# Editing an antibody against an HTH cro/C1-type domain

A lone phenylalanine stood out among the mostly polar residues of this binding site, with an arginine next to it on the same helix. It belonged to the target, an HTH cro/C1-type domain-containing protein from Pseudomonadota.

Target sequence: MDKRYATLTLPQQLELRKKAISDVLANPQWSLAQAVRHLKKTMHLTTAELAQLAGISFRTLQDIEREKSEGTVQTMNRVFGVLGLKLGVVRVSHDDEFRAVSAPESAHEA

The binder was an antibody Fv with a heavy and a light chain, each numbered sequentially here.

Starting design: VH: EVKLEESGGGLVQPGGSMKLSCAASGFPLEFYAMDWVRQSPEKGLEWVAEIMDIDLDGATNYAESVKGRFTISRDDSRSVVYLQMNNLKPEDTGIYYCTGINFSYWGQGTTLTVSS VL: DIVLTQSPASLAVSLGQRATISCRASESVDDDDDSLMNWFQQKAGQPPKFLIYAASSLQSGVPARFSGSGSGTDFSLIIHPVEEDDTAVYFCQQFVSDPITFGGGTKLEIK

Structure prediction before any mutation:
Amino acid sequence: MDKRYATLTLPQQLELRKKAISDVLANPQWSLAQAVRHLKKTMHLTTAELAQLAGISFRTLQDIEREKSEGTVQTMNRVFGVLGLKLGVVRVSHDDEFRAVSAPESAHEA
Amino acid sequence: EVKLEESGGGLVQPGGSMKLSCAASGFPLEFYAMDWVRQSPEKGLEWVAEIMDIDLDGATNYAESVKGRFTISRDDSRSVVYLQMNNLKPEDTGIYYCTGINFSYWGQGTTLTVSS
Amino acid sequence: DIVLTQSPASLAVSLGQRATISCRASESVDDDDDSLMNWFQQKAGQPPKFLIYAASSLQSGVPARFSGSGSGTDFSLIIHPVEEDDTAVYFCQQFVSDPITFGGGTKLEIK
């Protein structure tokens, strides 16, 4: 757990997870790097802790957060899999012509 | 079950060459940077080389003492990491460990002895 | 290169007591919110065993009597209460920058 935060109870940890899921789903305009940084902060995780939970290398996650690497779809699915989310395809709106905006698909899509 | 198993060590004369292998199983090797670390009584644990995962295009880096002589490589389809060692010196003698998953798993090591 | 200096080089601790092992880095090993310091246990004839990552996070399966603390340049591994199975050499490792470096080790003996 990030040392800047007090130790949390299990219900409090579950509430932070719910918030992280909700925030990511509500903000499809975020880049994947922005979404990763947000979920890390919301869940009170360090980069090293998130990398361990996601099952990816620390340096890969660090480079994704710093926008030095785009990351593969498989890697991003591992990161968002911490929240039970995965990448999916969404319709482009009229105001976003020629700009692809991807939102992670929710776990209910199975 | 994560397993790392090194092989290829032995006795070699100074100036010789040796290739070490690290067989990896139980995890998706392609998503992890992998490292070689050696151990000797004189220098303790000494990092030797790293090779990055697929997201970092398999970039490599080496300890200054082995740069230009050693080459780390990976074959993700066979789940193996290699260390090619050329122009070996007595100072390269030690136990060579393969390590991965953010240094959380280590093999048993393979011993290299460089002696005339 | 970041030099890691461990102290003491060895210590003997009675069963049930507290062992404290220090690791000092020649430069900060912090990167944003992380302190990129790991701790390992090595028993005779075995490879290093991963104990603690990010200075204070316990690896799965490691007993809670192991704890780590510190940031910047000063770090500690604490074993409390010490058990007979804890006889080993303990190493710190930084991975904030290449070359990755290790401390020289601290030998812990029971009694």

At the start, that phenylalanine, target F58, lay against light L36 and light F95. Aspartates in light CDR-L1 reached target residues including T46, Q62 and R66, while the heavy loops covered target G55 to T60 and T72 to R78. All structures here were computed rather than measured, so read every effect on binding as a prediction.

## Round 1: light Y53R and light D98W

The affinity of the variant with light Y53R and light D98W was estimated to be higher than that of the starting design. At framework position 53, tyrosine had rested against target E49 and Q52, whereas arginine lay along A48 and Q52 and hydrogen-bonded to Q52. In CDR-L3, tryptophan gave up the aspartate's salt bridge with target R59 and packed against that arginine instead. The backbone of light F95 also gained a hydrogen bond to R59.

Arginine is a long hydrogen-bond donor, and tryptophan offers a broad face for an arginine to lie on, so either edit could have helped. Both were carried forward.

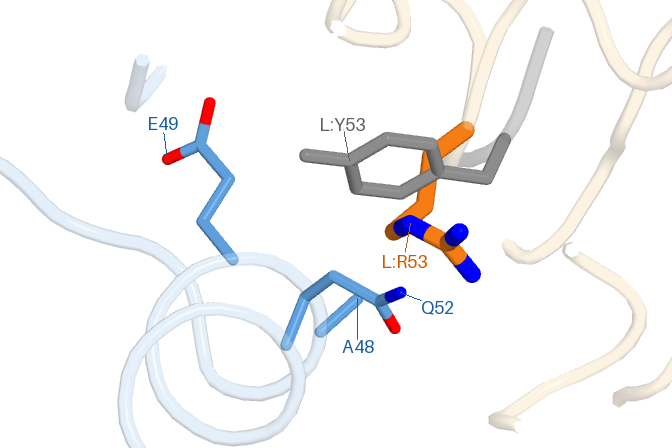
Light Y53R beside target A48, E49 and Q52, with the old side chain in gray, the new one in orange and target residues in blue. These views use one predicted model apiece and draw its polar contacts as dashes; the discussion ignores those that don't recur across predictions.

## Round 2: light F95A

With light F95A in the binder, affinity was predicted to fall. This CDR-L3 phenylalanine had pressed against target F58, and the alanine variant could not be placed reliably on the target. Removing the ring probably cost useful aromatic packing, though there were no new contacts to inspect. Light F95 stayed.

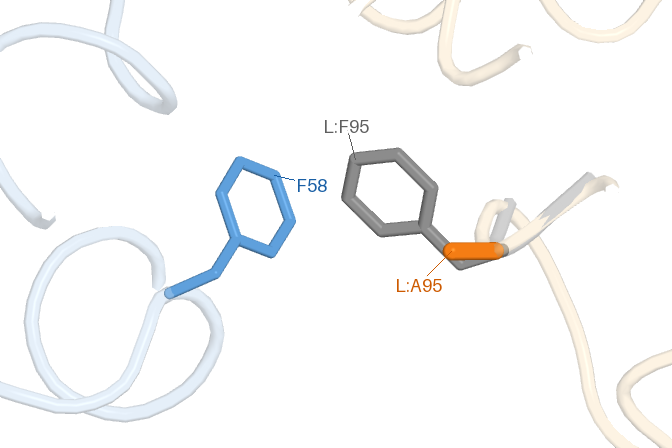
Light F95A beside target F58.

## Round 3: light L36F

Introducing light L36F brought no real shift in predicted binding. Leucine and phenylalanine at this CDR-L1 position both touched target F58, suggesting that either could supply the nonpolar surface. Nearby, light D33 and D34 gained contacts with target R4, but D34 lost its hydrogen bond to target T46 and came close to the like charge of target D2. The edit was not kept.

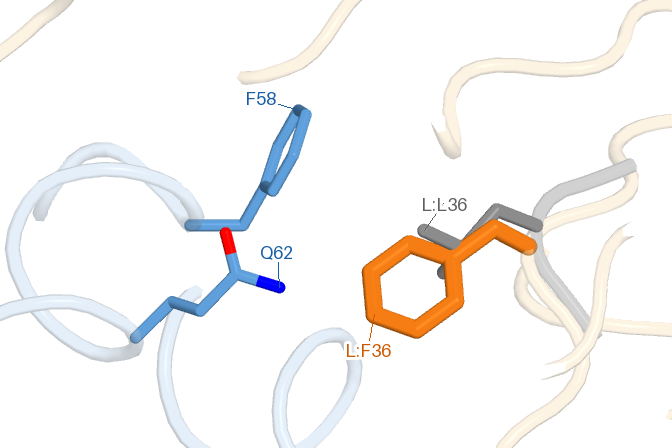
Light L36F with target F58 and Q62.

## Round 4: heavy P28D

The heavy P28D variant was estimated to bind more tightly than the best design so far. Proline in CDR-H1 had only grazed target R78, while aspartate settled against it and formed a salt bridge. Elsewhere, light D33 gained a salt bridge with target K40. Giving R78 an oppositely charged partner was the likeliest source of the gain, and the edit was carried forward.

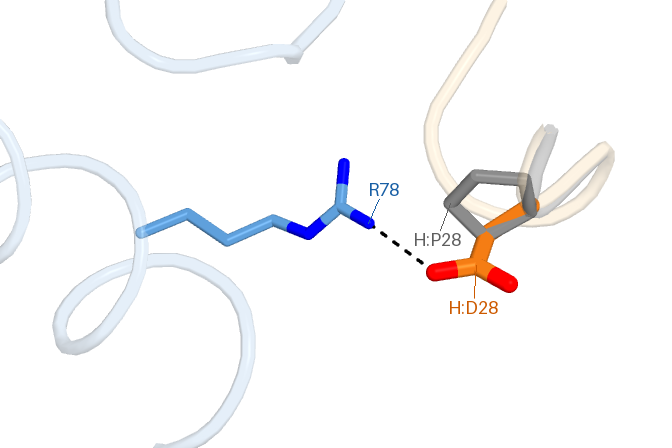
Heavy P28D beside target R78.

## Round 5: heavy F31Y and light R53N

When the binder carried heavy F31Y and light R53N, its computed affinity fell. In CDR-H1, tyrosine kept the phenylalanine's contacts with target Q74 and R78 and its backbone hydrogen bond with target S57. The shorter asparagine at light 53 lost the hold on target Q52 and merely brushed A48 and E49. Heavy N102 also lost its hydrogen bond to Q52, and light D33 its salt bridge with target K40.

The contacts pointed toward the light edit, but the pairing left that unproven. Neither edit was kept.

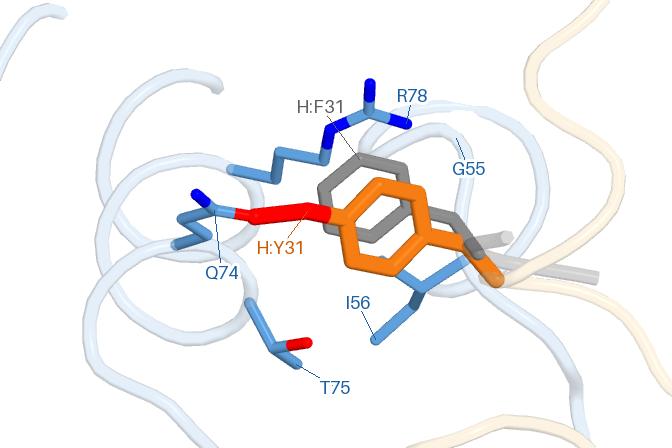
Heavy F31Y among target G55, I56, Q74, T75 and R78.

## Round 6: heavy F31I and light R53G

Introducing heavy F31I with light R53G gave a decline in predicted binding. Isoleucine still met target Q74 and R78 but lacked the backbone bond with target S57. Glycine, having no side chain, scarcely reached target Q52, and heavy N102 and S104 in CDR-H3 lost their hydrogen bonds to it.

Heavy D28 also traded its salt bridge with target R78 for a hydrogen bond to Q74, while heavy Y32 bonded to R78. With both regions disturbed, neither edit could be singled out, and both were dropped.

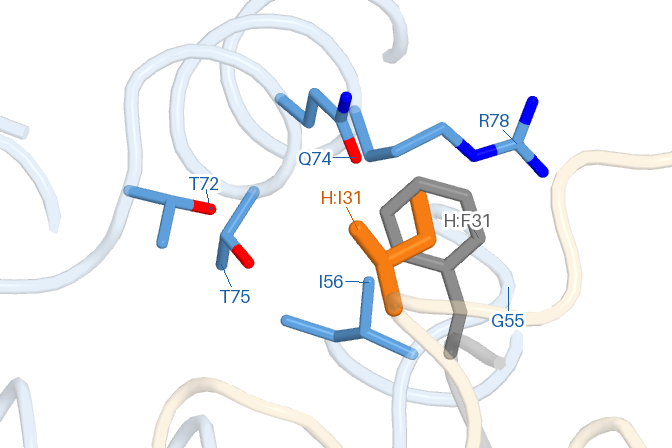
Heavy F31I among target G55, I56, T72, Q74, T75 and R78.

## Round 7: light S57M

The light S57M variant's affinity was estimated to be lower than that of the best design so far. Serine in CDR-L2 had hydrogen-bonded to target E49. Methionine spread over target A48, E49 and Q52 without that bond, while light R53 lost its packing against A48 and heavy N102 and S104 lost their bonds to Q52. The larger side chain seemed to crowd its neighbors out of useful contacts, and serine stayed.

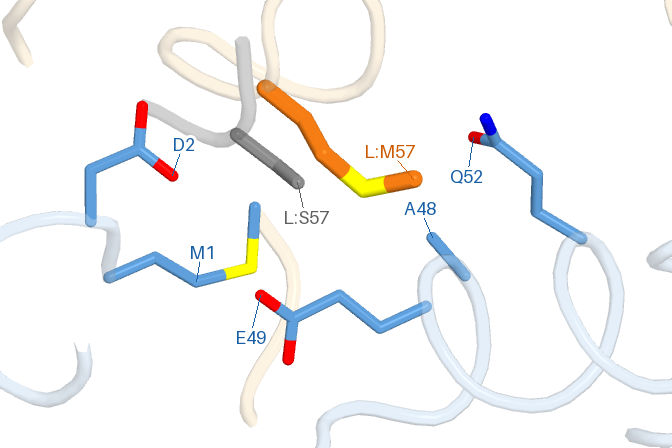
Light S57M with target M1, D2, A48, E49 and Q52.

## Round 8: light R53A

With light R53A in place, affinity was expected to fall. Alanine made no lasting contact where arginine had engaged target A48 and Q52. The bonds from heavy N102 and S104 to Q52 disappeared too, as did the salt bridge from light D33 to target K40. This edit isolated the position and suggested that the arginine supported a wider polar network. Light R53 was retained.

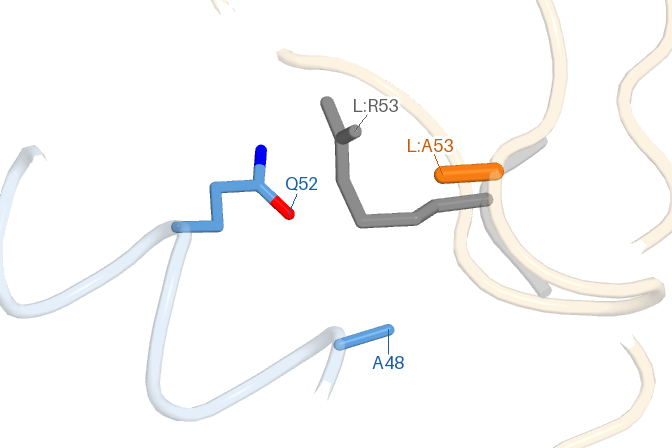
Light R53A beside target A48 and Q52.

## Round 9: heavy D55N

Introducing heavy D55N gave an improvement in predicted binding. This CDR-H2 residue sat among target T60, T72 and T75. Asparagine kept the hydrogen bonds to T75 and the T72 backbone, gave up the one to the T72 side chain, and bonded through its own backbone to target S69. Heavy F31 gained packing against target T75 and heavy N102 against target F58, although heavy D53 lost a hydrogen bond to target S57.

A neutral amide is generally easier to withdraw from water than a carboxylate, which may have suited this uncharged patch. The edit was carried forward.

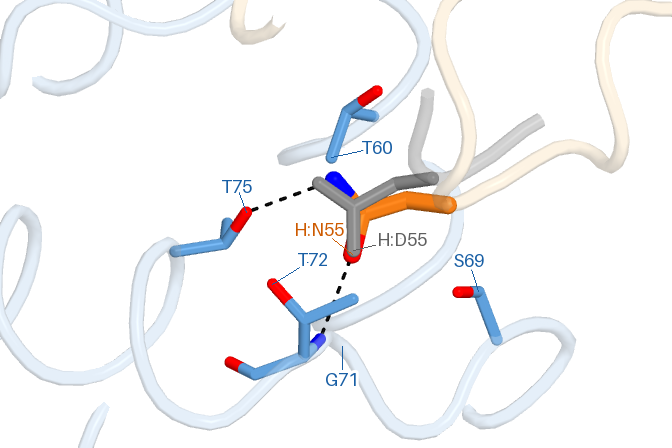
Heavy D55N among target T60, S69, G71, T72 and T75.

## Round 10: light S57H

The light S57H variant's affinity was estimated to be far below that of the best design so far. Serine had by now simply rested against target E49, whereas histidine touched target M1 and E49 and hydrogen-bonded to E49 and the M1 backbone. However, heavy N102 and S104 lost their bonds to target Q52, and N102 its packing against target F58.

As with methionine, a bigger residue appeared to gain local contacts at the expense of CDR-H3. The edit was discarded.

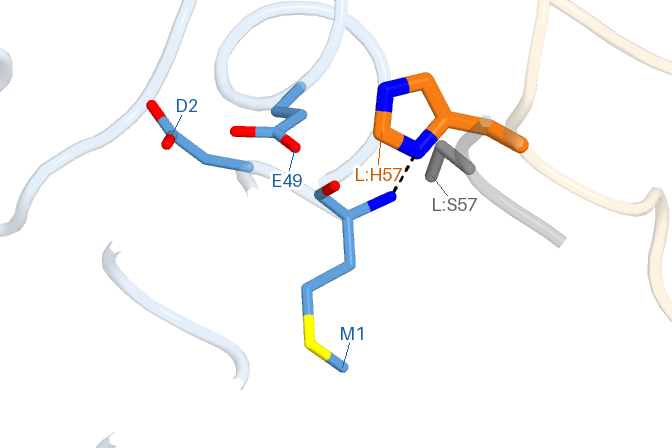
Light S57H beside target M1, D2 and E49.

## Round 11: heavy N55Y

When the binder carried heavy N55Y, its predicted affinity fell sharply. Tyrosine leaned on target T72 alone and made none of the asparagine's hydrogen bonds to S69, T72 or T75. The packing that heavy F31 and N102 had gained in round 9 also vanished. The ring was probably too bulky to fit among the threonines, and asparagine stayed.

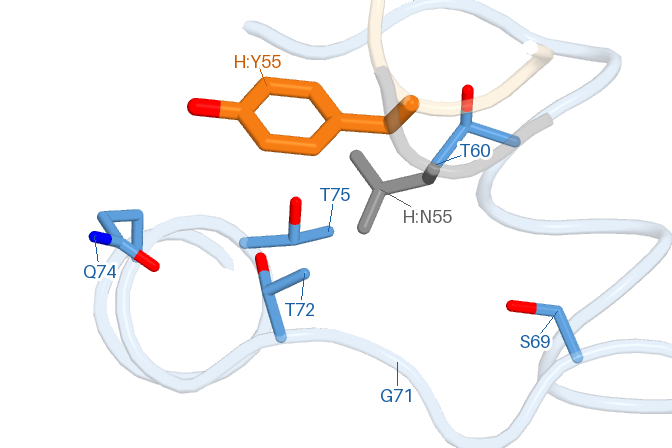
Heavy N55Y among target T60, S69, G71, T72, Q74 and T75.

## Round 12: light S97T

Introducing light S97T left modeled binding about the same. Serine and threonine at this CDR-L3 position both only skimmed target R59, so the added methyl group apparently had little to act on. The edit was not kept.

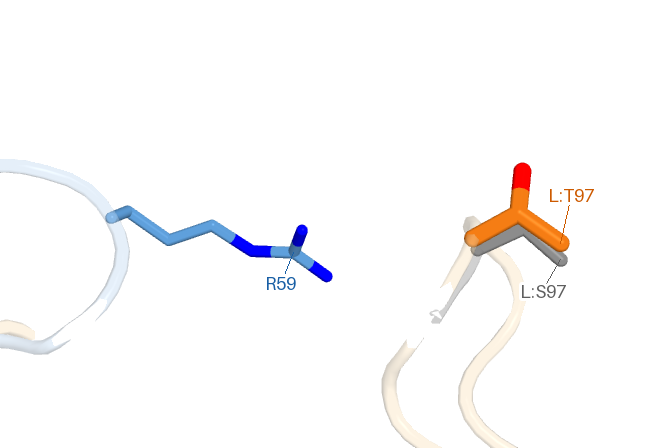
Light S97T beside target R59.

## Round 13: heavy M52N and light D31S

The variant with heavy M52N and light D31S had a higher estimated affinity than the best design so far. In CDR-H2, methionine had lain against target R59, which asparagine hardly reached. In CDR-L1, serine kept the hydrogen bond to target Q62 and replaced the aspartate's salt bridge to R66 with a hydrogen bond. Light D32 picked up a salt bridge with R66, light D33 bonded to the target T47 backbone, and heavy L56 met target T60.

Thinning the charge of an aspartate-rich loop may have let it settle better, but the two edits were never separated. Both were carried forward.

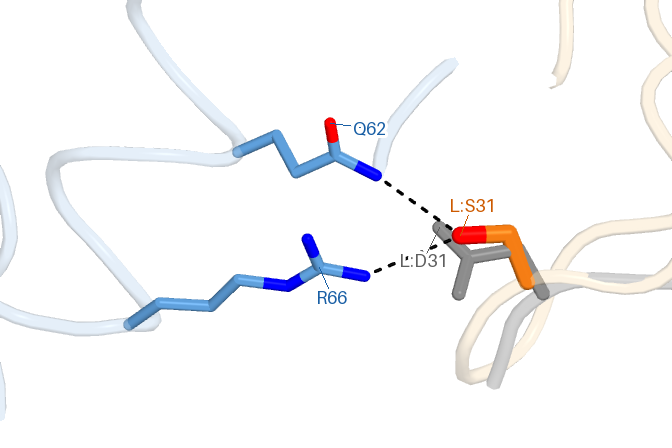
Light D31S beside target Q62 and R66.

## Round 14: heavy N55D and light F95R

With heavy N55D and light F95R in the binder, affinity was predicted to fall steeply. No dependable model of the complex emerged, so contacts could not explain the result. One edit returned a charge to the target's threonine patch, and the other replaced the ring beside target F58 with a charged side chain. Either could have hurt, and neither was kept.

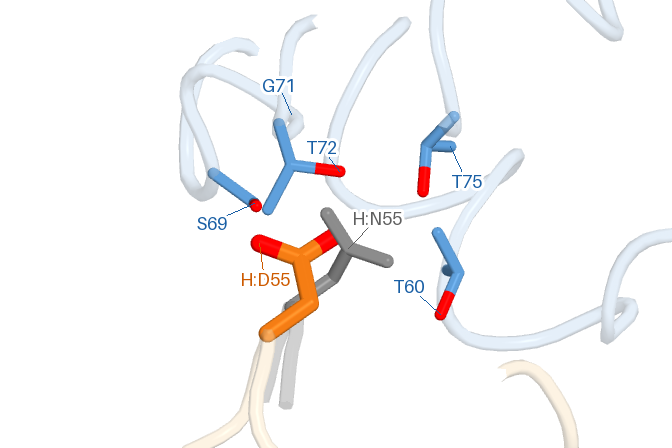
Heavy N55D, laid onto the earlier design's pose, with target T60, S69, G71, T72 and T75.

## Round 15: heavy N55D

Introducing heavy N55D alone gave a large decline in predicted binding. Aspartate hydrogen-bonded to target T72 and T75, and heavy D53 regained its bond to target S57. However, the backbone bond to target S69 was lost, along with the contact between heavy F31 and target T75.

This agreed with the preference for the amide in round 9, though the contacts did not explain why the effect was larger now. Asparagine was retained.

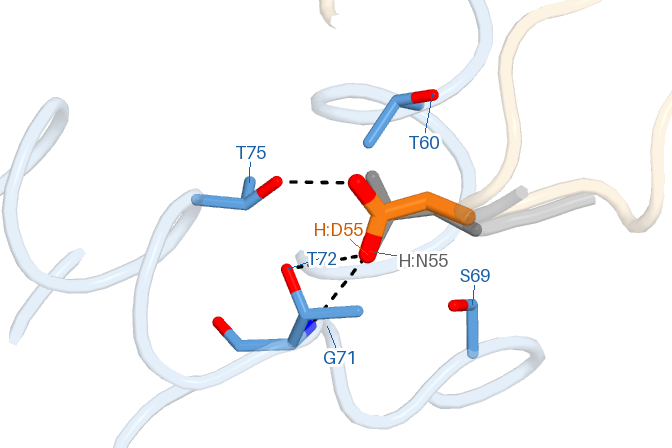
Heavy N55D among target T60, S69, G71, T72 and T75.

## Round 16: heavy N55D and light R53Y

The affinity of the variant with heavy N55D and light R53Y was estimated to be far lower than that of the best design so far. Both edits restored starting residues. Aspartate again lacked the bond to target S69, and tyrosine covered target A48, E49 and Q52 without hydrogen-bonding to Q52. Since heavy N55D alone had produced a large predicted drop, the tyrosine's share was unclear. Neither edit was kept.

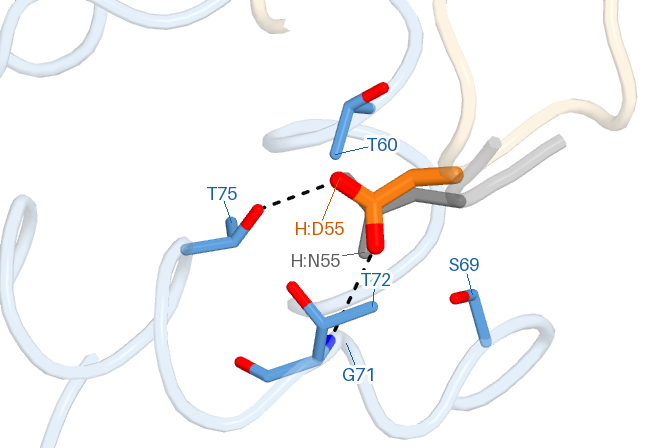
Heavy N55D with target T60, S69, G71, T72 and T75.

## The final design and what the target wanted

The best design overall came from round 13 and was predicted to bind far better than the start, with a confidently modeled interface. It carried heavy P28D, M52N and D55N, and light D31S, Y53R and D98W.

Final design: VH: EVKLEESGGGLVQPGGSMKLSCAASGFDLEFYAMDWVRQSPEKGLEWVAEINDINLDGATNYAESVKGRFTISRDDSRSVVYLQMNNLKPEDTGIYYCTGINFSYWGQGTTLTVSS VL: DIVLTQSPASLAVSLGQRATISCRASESVDSDDDSLMNWFQQKAGQPPKFLIRAASSLQSGVPARFSGSGSGTDFSLIIHPVEEDDTAVYFCQQFVSWPITFGGGTKLEIK

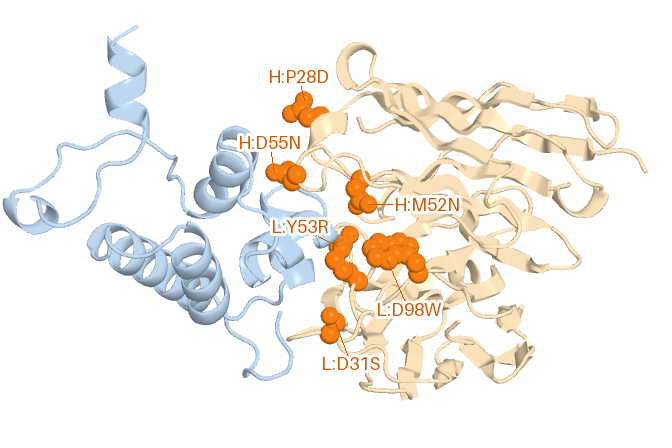
The whole final complex, with the target in pale blue, the binder in pale orange and the side chains that differ from the start as orange spheres.

The predictions favored nonpolar cover for target F58, from an aromatic ring at light 95 and either leucine or phenylalanine at light 36. At the target's threonine patch they favored a compact, neutral amide at heavy 55. Target R78 was best served by an acid at heavy 28, with heavy F31 lying alongside.

Around target Q52, the models preferred a long donor, arginine, at light 53 and a small serine at light 57, which left heavy N102 and S104 bonded to the same glutamine. Tryptophan at light 98 against target R59, serine at light 31 by target Q62 and R66, and asparagine at heavy 52 were also favored, but only as parts of paired edits.

The predictions argued against removing the ring at light 95, shortening light 53, putting aspartate or tyrosine at heavy 55, and enlarging light 57. Extra contacts at an edited position did not pay when the hydrogen bonds from CDR-H3 to target Q52 were lost in exchange.